Side-chain variants of a minibinder against ADP-glyceromanno-heptose 6-epimerase

The target is ADP-glyceromanno-heptose 6-epimerase from Leptospira, represented by the sequence: MFHLGACSSTTETDASYLVENNFEYTKLLAEESLKNGVRFVYASSAATYGDGANGYDDKTPIDLLKPLNMYGYSKHMFDLYAQRRGFLNRITGIKYFNVFGYGEGHKGDMRSVVLKGYEQIKKEGKIRLFKSYKPEYKDGEQKRDFLYAKDAAKITAYLAFGDHNGIYNLGRGIAETWNDLVFAIFDTLKLSINIEYIEMPETLKSKYQYYTCADTTKLLKTGYSEGFTQLKDAVSEYVTLLDEEEGT

The starting design is a 68-residue minibinder with the sequence: QRSRIIEPSAALAAARGGPRPPIEVFLDIIEQGYDQDDDMPVVIIVSPEDERELFRQLPEYLREFRRR

This is the structural model for those sequences.
Amino acid sequence: MFHLGACSSTTETDASYLVENNFEYTKLLAEESLKNGVRFVYASSAATYGDGANGYDDKTPIDLLKPLNMYGYSKHMFDLYAQRRGFLNRITGIKYFNVFGYGEGHKGDMRSVVLKGYEQIKKEGKIRLFKSYKPEYKDGEQKRDFLYAKDAAKITAYLAFGDHNGIYNLGRGIAETWNDLVFAIFDTLKLSINIEYIEMPETLKSKYQYYTCADTTKLLKTGYSEGFTQLKDAVSEYVTLLDEEEGT
Amino acid sequence: QRSRIIEPSAALAAARGGPRPPIEVFLDIIEQGYDQDDDMPVVIIVSPEDERELFRQLPEYLREFRRR
Repeated sequence: MFHLGACSSTTETDASYLVENNFEYTKLLAEESLKNGVRFVYASSAATYGDGANGYDDKTPIDLLKPLNMYGYSKHMFDLYAQRRGFLNRITGIKYFNVFGYGEGHKGDMRSVVLKGYEQIKKEGKIRLFKSYKPEYKDGEQKRDFLYAKDAAKITAYLAFGDHNGIYNLGRGIAETWNDLVFAIFDTLKLSINIEYIEMPETLKSKYQYYTCADTTKLLKTGYSEGFTQLKDAVSEYVTLLDEEEGT
Repeated sequence: QRSRIIEPSAALAAARGGPRPPIEVFLDIIEQGYDQDDDMPVVIIVSPEDERELFRQLPEYLREFRRR
């Protein structure tokens, strides 16, 4: 059983809704799967790492992690539950980093910068990125671990069918800038770079992470050797598909 | 209904002997599971027989994908 969807909005503040859909439902599915001897694979989240004060390492004790929002807590509750109940070594949990790819067009504000950026170019001829409020980072030089959805799918299947139990980070293990992502969009479309750096909303400034990067050593120690799609190639493929749909 | 339940057995059976191997069809289903509405979780239920077939196909598919 693969349980991969949930309420993924980091702005959702209805605690009852998030707990019901992301914890209680996952708990029900896990208990039924274990009762029947069925494989169980679930979506945890990189949001469980919170501000990254304890790093982004899937070997870090779960009890040390402090999520910053109700979404992160709802995912973290199940990770803690599975550990407390002593069955975490019998199921596969996956902490997805910044996944982007085909079919995300209906997610509204939770859409990746790739899809949003493509739409901004088509409408206005430019992409908007946030300014930096830290002297260590120039505008758009904030970093994420970007993972192509096709890679996410194949590695999820690899971990599950290979009986690689416990919690795994699913990211490339490489931090790249928002500028790098956006340059790849313009390059794919054969357009001159046109970026507007805008003010970050006040509600984000204090909670905005300037750097995320998955520790992938646990995944690599399973013997996974097939690598990852490079950022430029993933963006090129995805933007090409988006541009073909726009033409149809 | 709290989730969209997908049982891929019919889609995997239809893929056998076709231009797209069952593992490719399955990975498309998983990929689409990320791209569903956030308020409607996707639950994919795979039979033990289909798991064995998909597991057998996965190593070769990963090697061919890397060559692209």

All structures and binding outcomes described here are computed predictions rather than measurements.

The first trial makes D39T in a binder loop, where Asp39 only grazes target Cys7 and Tyr17. The variant is predicted to bind about as well as the start, which remains the working design. Thr39 keeps a marginal contact with target Tyr17, suggesting that neither side chain contributes much here.

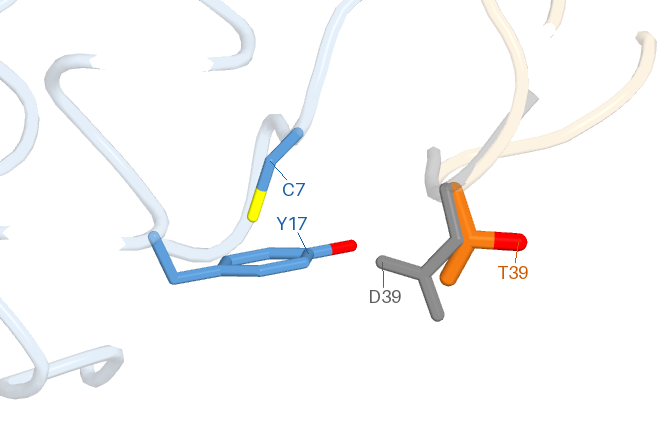
D39T beside target Cys7 and Tyr17, with the old side chain in gray, the new one in orange and target residues in blue. In every panel, a dashed line is a polar contact in that particular model; the discussion ignores those that don't recur across predictions.

The second trial makes F55A in the binder's third helix, where Phe55 rests against target Phe161. For predicted binding, the mutation is highly beneficial, and it enters the working design. Ala55 still meets target Phe161, while binder Ile30 gains target Thr156 and binder Tyr34 gains target Leu4 and Leu170. A backbone hydrogen bond from binder Arg63 to target Glu226 is lost. The rigid ring may have kept the neighbouring helix from settling against the target.

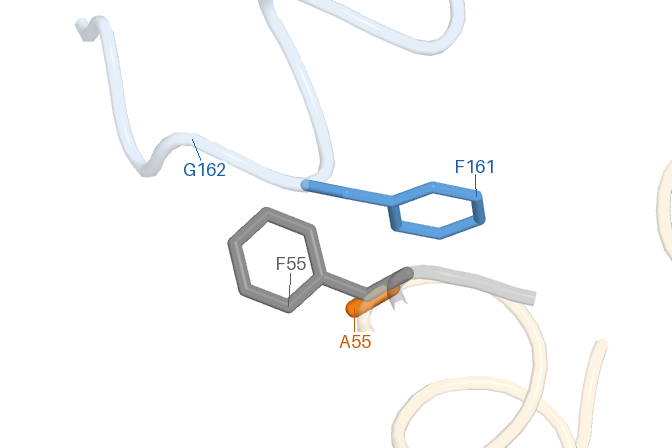
F55A with target Phe161 and Gly162.

The third trial combines Y34K/D39F. Tyr34, in the binder's second helix, contacts target Leu4, Val99, Ala152 and Leu170 and hydrogen-bonds to target Thr156, while binder Asp39 now hydrogen-bonds to target Tyr17. Once both mutations are made, the modelled interaction is severely undermined, and the pair is dropped. Lys34 reaches only target Val99 and Ala149, and Phe39 merely brushes target Tyr17. Placing a charge in a largely nonpolar pocket is the likelier cause, although the two effects are not separated.

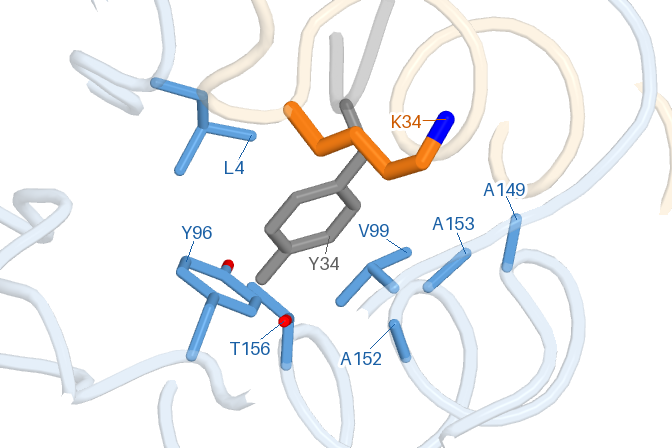
Y34K among target Leu4, Tyr96, Val99, Ala149, Ala152 and Thr156.

The fourth trial makes V43A in the binder's second strand, where Val43 lies against target Met1 and His3. The predicted outcome is a large loss of binding, so valine stays. Ala43 has only a faint contact with target Phe2, and binder Ile30 and Tyr34 also lose some packing. A methyl group is probably too small to brace this strand against the target's, and alanine favors strand structure less than valine does.

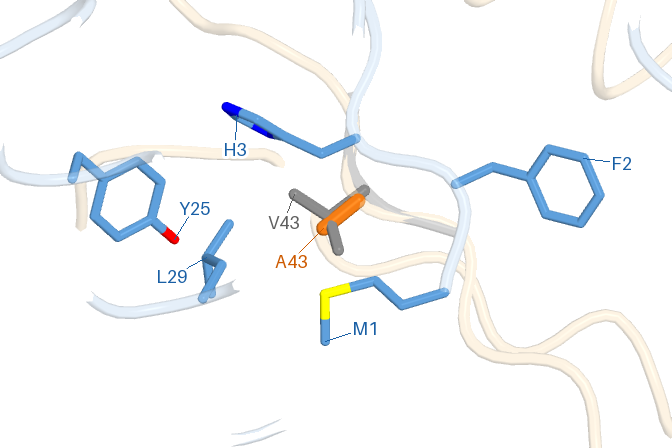
V43A with target Met1, Phe2, His3, Tyr25 and Leu29.

The fifth trial makes L58R in the third helix, where binder Leu58 covers target Ala157 and Tyr158. This variant is predicted to be a far weaker binder than the working design and is set aside. It cannot be placed reliably on the target, so its contacts are unknown. A long, charged side chain presumably suits this hydrophobic patch poorly.

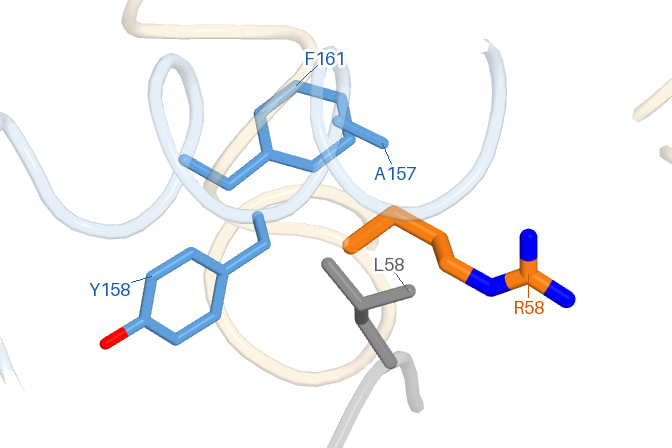
L58R, laid onto the earlier design's pose, with target Ala157, Tyr158 and Phe161.

The sixth trial makes D35L in the second helix, where binder Asp35 touches target Gly103 and forms a salt bridge with target Lys107. As far as computed binding goes, the mutation is beneficial, and it is carried forward. Leu35 lies against target Gly101, Glu104 and Ala149 and makes a backbone hydrogen bond to target Lys107. Binder Gln32 and Gln36 gain contacts with target Tyr102 and His106, respectively, although binder Tyr34 loses some of its own. A closer fit along this target loop appears to outweigh the salt bridge.

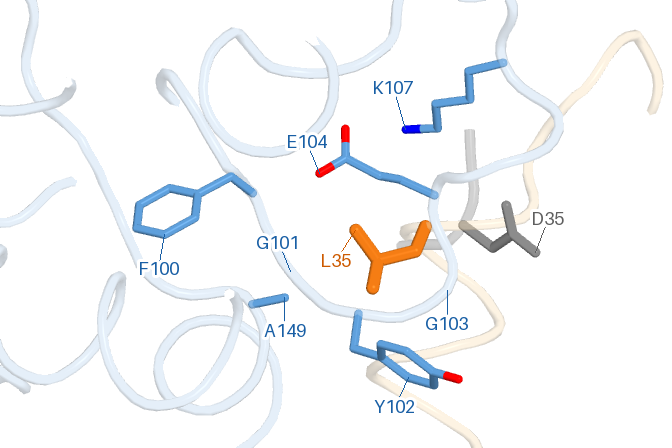
D35L beside target Phe100 to Glu104, Lys107 and Ala149.

The seventh trial alters two binder loop residues with P41I/V46M. Pro41 contacts target His3, Ala6 and Tyr25, and Val46 contacts target Phe2. With these mutations, the predicted interaction is weakened, and neither is kept. Ile41 exchanges target Ala6 for Asn21, Met46 still meets target Phe2, and binder Arg2 loses its salt bridge to target Glu20. Losing proline's rigidity may rearrange the loop, but the methionine could also be responsible.

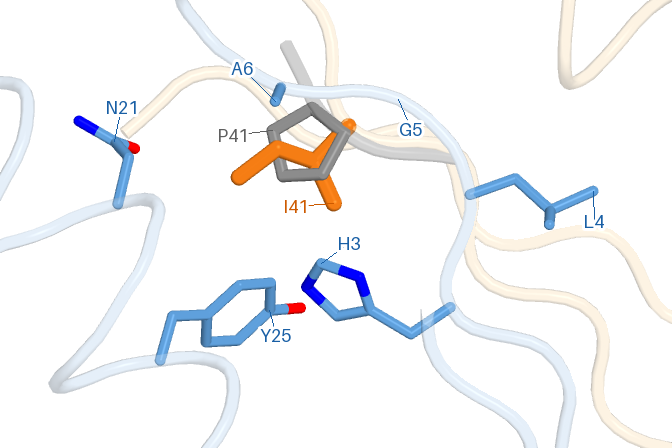
P41I with target His3 to Ala6, Asn21 and Tyr25.

The eighth trial makes F26W in the second helix, where binder Phe26 touches both Phe2 and Phe161 of the target. The result is a large loss in modelled binding, and phenylalanine is retained. Trp26 reaches the same partners, but binder Val46 parts from target Phe2. The larger ring may crowd this cluster, though the contacts hardly explain so large an effect.

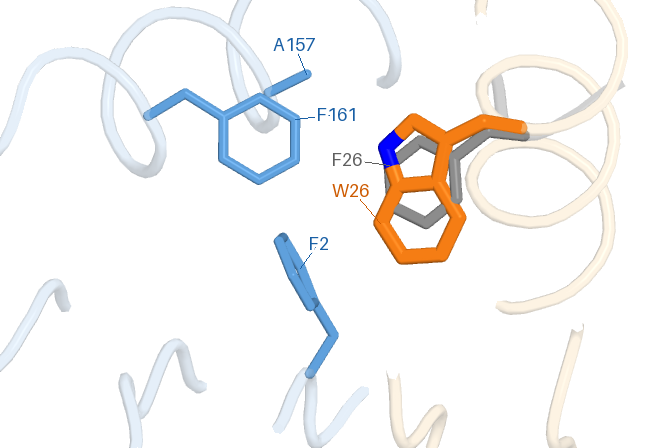
F26W with target Phe2, Ala157 and Phe161.

The ninth trial combines D37S/F65E. In a binder loop, Asp37 touches target Gly5, hydrogen-bonds to target Ser8 and forms a salt bridge with target Lys107, while Phe65 of the third helix leans on target Lys154. The variant is predicted to be a stronger binder and becomes the working design. Ser37 only skims the target, whereas Glu65 keeps the packing against target Lys154 and adds a salt bridge. The gain could come from removing either old side chain, so it cannot be assigned to the new charge pair.

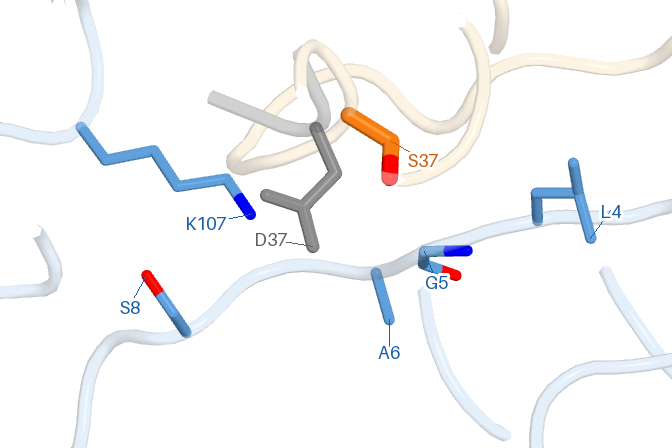
D37S with target Leu4, Gly5, Ala6, Ser8 and Lys107.

The tenth trial makes V46E, replacing the binder loop valine that sits against target Phe2. For predicted binding, the mutation is detrimental, and it is discarded. Glu46 finds no lasting partner, and the strand pairing changes: binder Val42 loses its backbone hydrogen bond to target Leu4, while binder Val43 gains one to target Phe2. A carboxylate probably cannot supply the nonpolar contact that helps hold the strand in register.

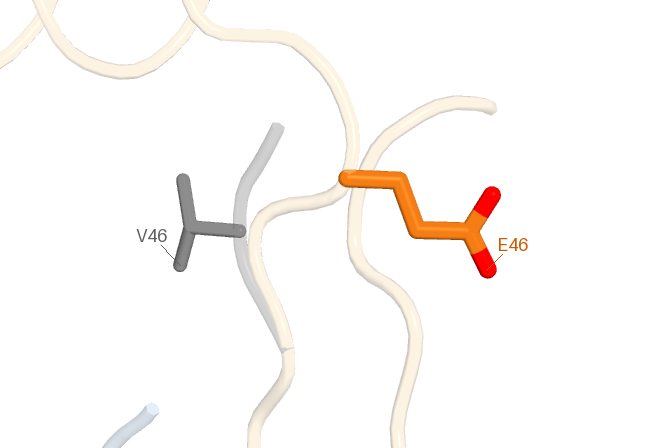
V46E, with the old binder laid onto the new pose and no target residue near enough to be drawn.

The eleventh trial combines G33I/L54W. Gly33 of the binder's second helix scarcely reaches target Leu4, and Leu54 of the third rests on target Phe161. Once both are replaced, the computed interaction is greatly weakened, and the working design is unchanged. Ile33 now presses on target Leu4 and Trp54 stays on target Phe161, but binder Ile30 loses target Phe2 and binder Tyr34 changes partners. Added bulk at either site may displace the second helix.

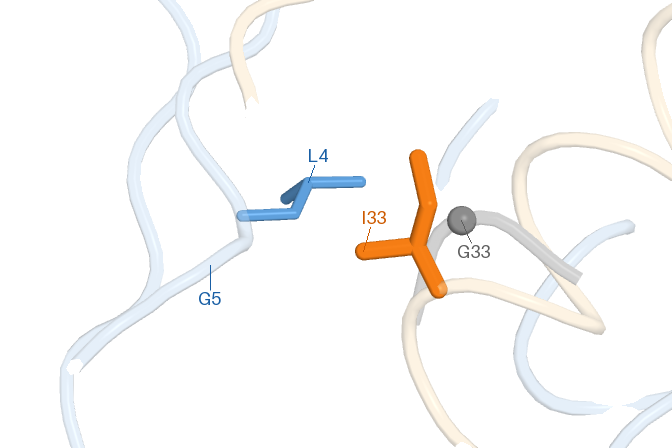
G33I with target Leu4 and Gly5.

The twelfth trial makes L27R in the second helix, where binder Leu27 lies along target Lys154. The predicted outcome is a loss of binding, so leucine stays. Arg27 touches target Ala153 and Lys154, and binder Glu65 loses its salt bridge to that lysine. A positive charge is plausibly unwelcome beside the lysine, whose hydrocarbon stem suits leucine.

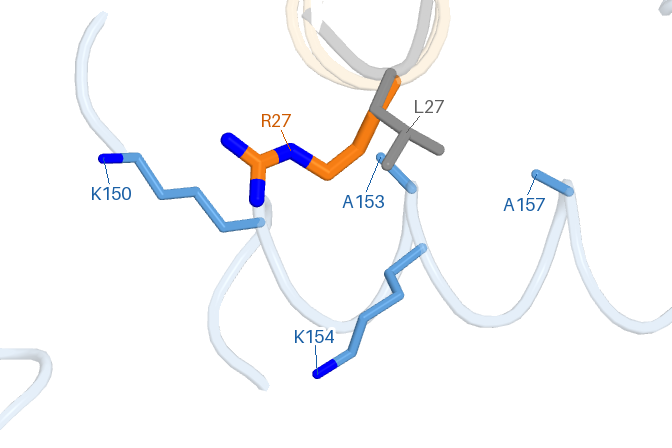
L27R with target Lys150, Ala153, Lys154 and Ala157.

The thirteenth trial makes A55M, lengthening the binder alanine that faces target Phe161. The variant is expected to be about as effective a binder as the working design, which keeps alanine. Met55 contacts target Phe161, as binder Leu58 now also does. Since flexible methionine is tolerated, the difficulty with phenylalanine here probably lies in its shape and rigidity.

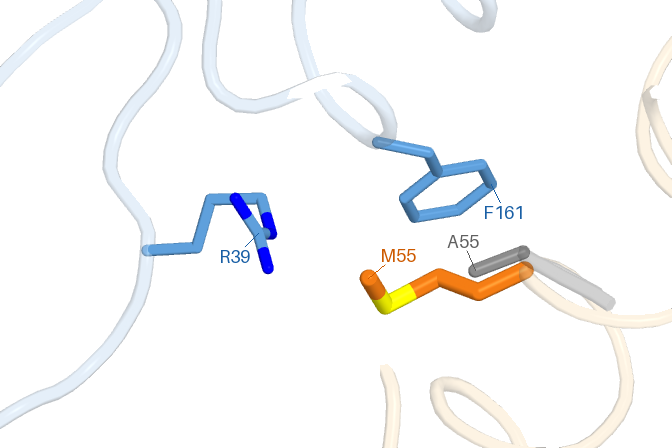
A55M with target Arg39 and Phe161.

The fourteenth trial makes G33A at the binder glycine that grazes target Leu4. In terms of modelled binding, the mutation is neutral, and it is not adopted. Ala33 makes similarly slight contact with that leucine. There seems to be room for a methyl group, but little for it to gain.

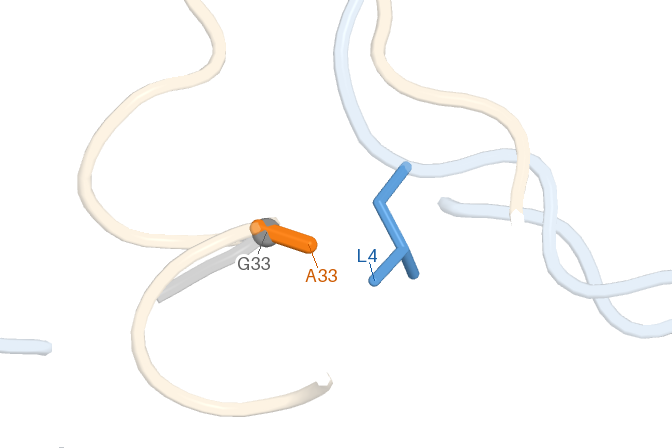
G33A with target Leu4.

The fifteenth trial makes I30Y in the second helix, where binder Ile30 nestles among target Phe2, Leu4, Ala153 and Thr156. Once it is made, the predicted interaction is severely undermined, and isoleucine is retained. Tyr30 has no stable target contact, and the binder shifts, losing hydrogen bonds to target Tyr102, His106 and Ser225. The pocket is probably too tight for a rigid ring with a polar tip.

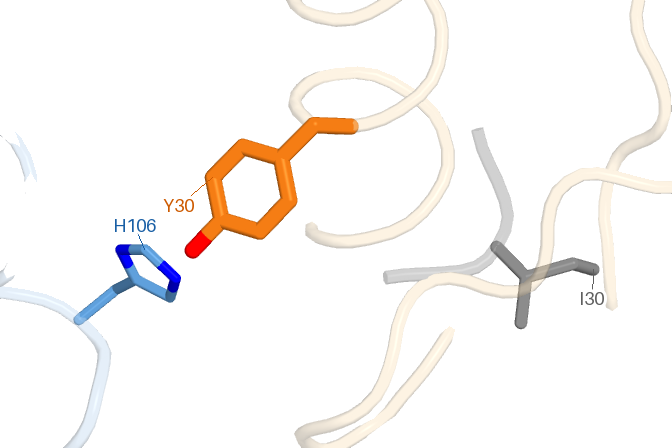
I30Y with target His106, the old binder laid onto the new pose.

The sixteenth trial makes V46L, again replacing the binder valine next to target Phe2. The computed outcome is essentially no change in binding, and valine stays. Leu46 contacts target Phe161 instead, while binder Ile44 takes up packing against target Phe2. Set beside the glutamate variant, this suggests that nonpolar character matters more here than the exact partner.

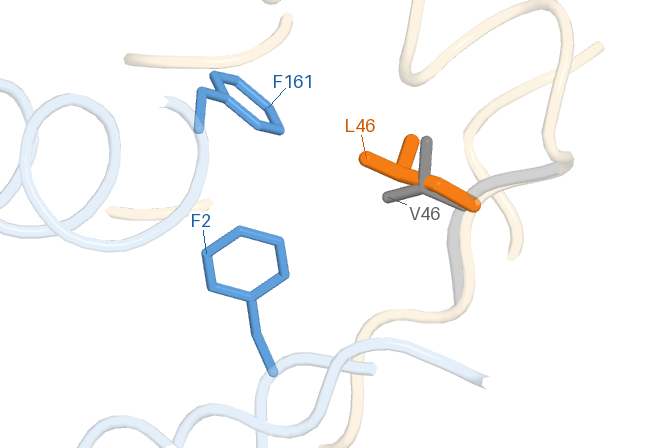
V46L with target Phe2 and Phe161.

The seventeenth trial makes E65M, replacing the binder glutamate that pairs with target Lys154. The variant is predicted to bind about as well as the working design, which keeps glutamate. Met65 forms no salt bridge and hardly reaches the lysine. The charge pair therefore seems dispensable, and the benefit of D37S/F65E may owe more to Ser37 or to the removal of Phe65.

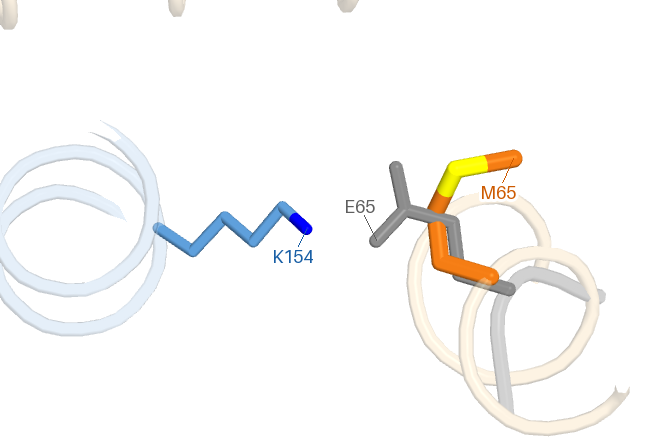
E65M with target Lys154.

The eighteenth trial makes I30M at the binder isoleucine enclosed by target Phe2, Leu4, Ala153 and Thr156. For predicted binding, the mutation is neutral, and it is not carried forward. Met30 keeps all these partners except target Leu4. A flexible nonpolar chain can apparently adapt to the pocket where tyrosine cannot.

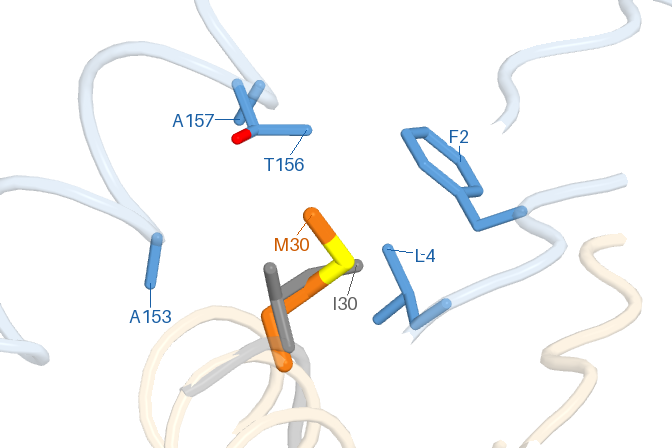
I30M with target Phe2, Leu4, Ala153, Thr156 and Ala157.

The best design overall carries D35L/D37S/F55A/F65E and is predicted to bind far better than the start. Its sequence is: QRSRIIEPSAALAAARGGPRPPIEVFLDIIEQGYLQSDDMPVVIIVSPEDERELARQLPEYLREERRR

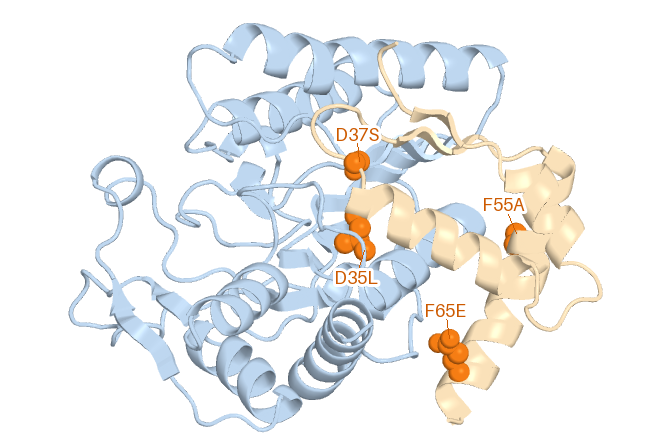
The final complex, with the target in pale blue, the binder in pale orange and side chains that differ from the start as orange spheres.

The predictions favor a binder that fits closely sized nonpolar side chains against the target's first strand and its helix from Ala149 to Phe161. On the binder, this means phenylalanine at 26, isoleucine or methionine at 30, and leucine at 27 and 58, with valine at 43 supporting the strand that pairs with target Phe2 and Leu4. Binder position 46 suits valine or leucine, position 55 suits alanine or methionine, and leucine is preferred to aspartate at 35, against the target loop from Gly101 to Lys107. Binder Tyr34, Pro41, Leu54 and Ser37 also seem worth keeping, although the evidence comes only from paired mutations. Position 65 accepts glutamate or methionine, 33 glycine or alanine, and 39 aspartate or threonine.

The predictions disfavor charges at binder positions 27, 46 and 58, and probably 34, as well as trimming position 43 to alanine. They also disfavor tryptophan at 26, tyrosine at 30 and phenylalanine at 55. On this target, well-fitted hydrophobic packing appears to count for more than added bulk or the salt bridges tested.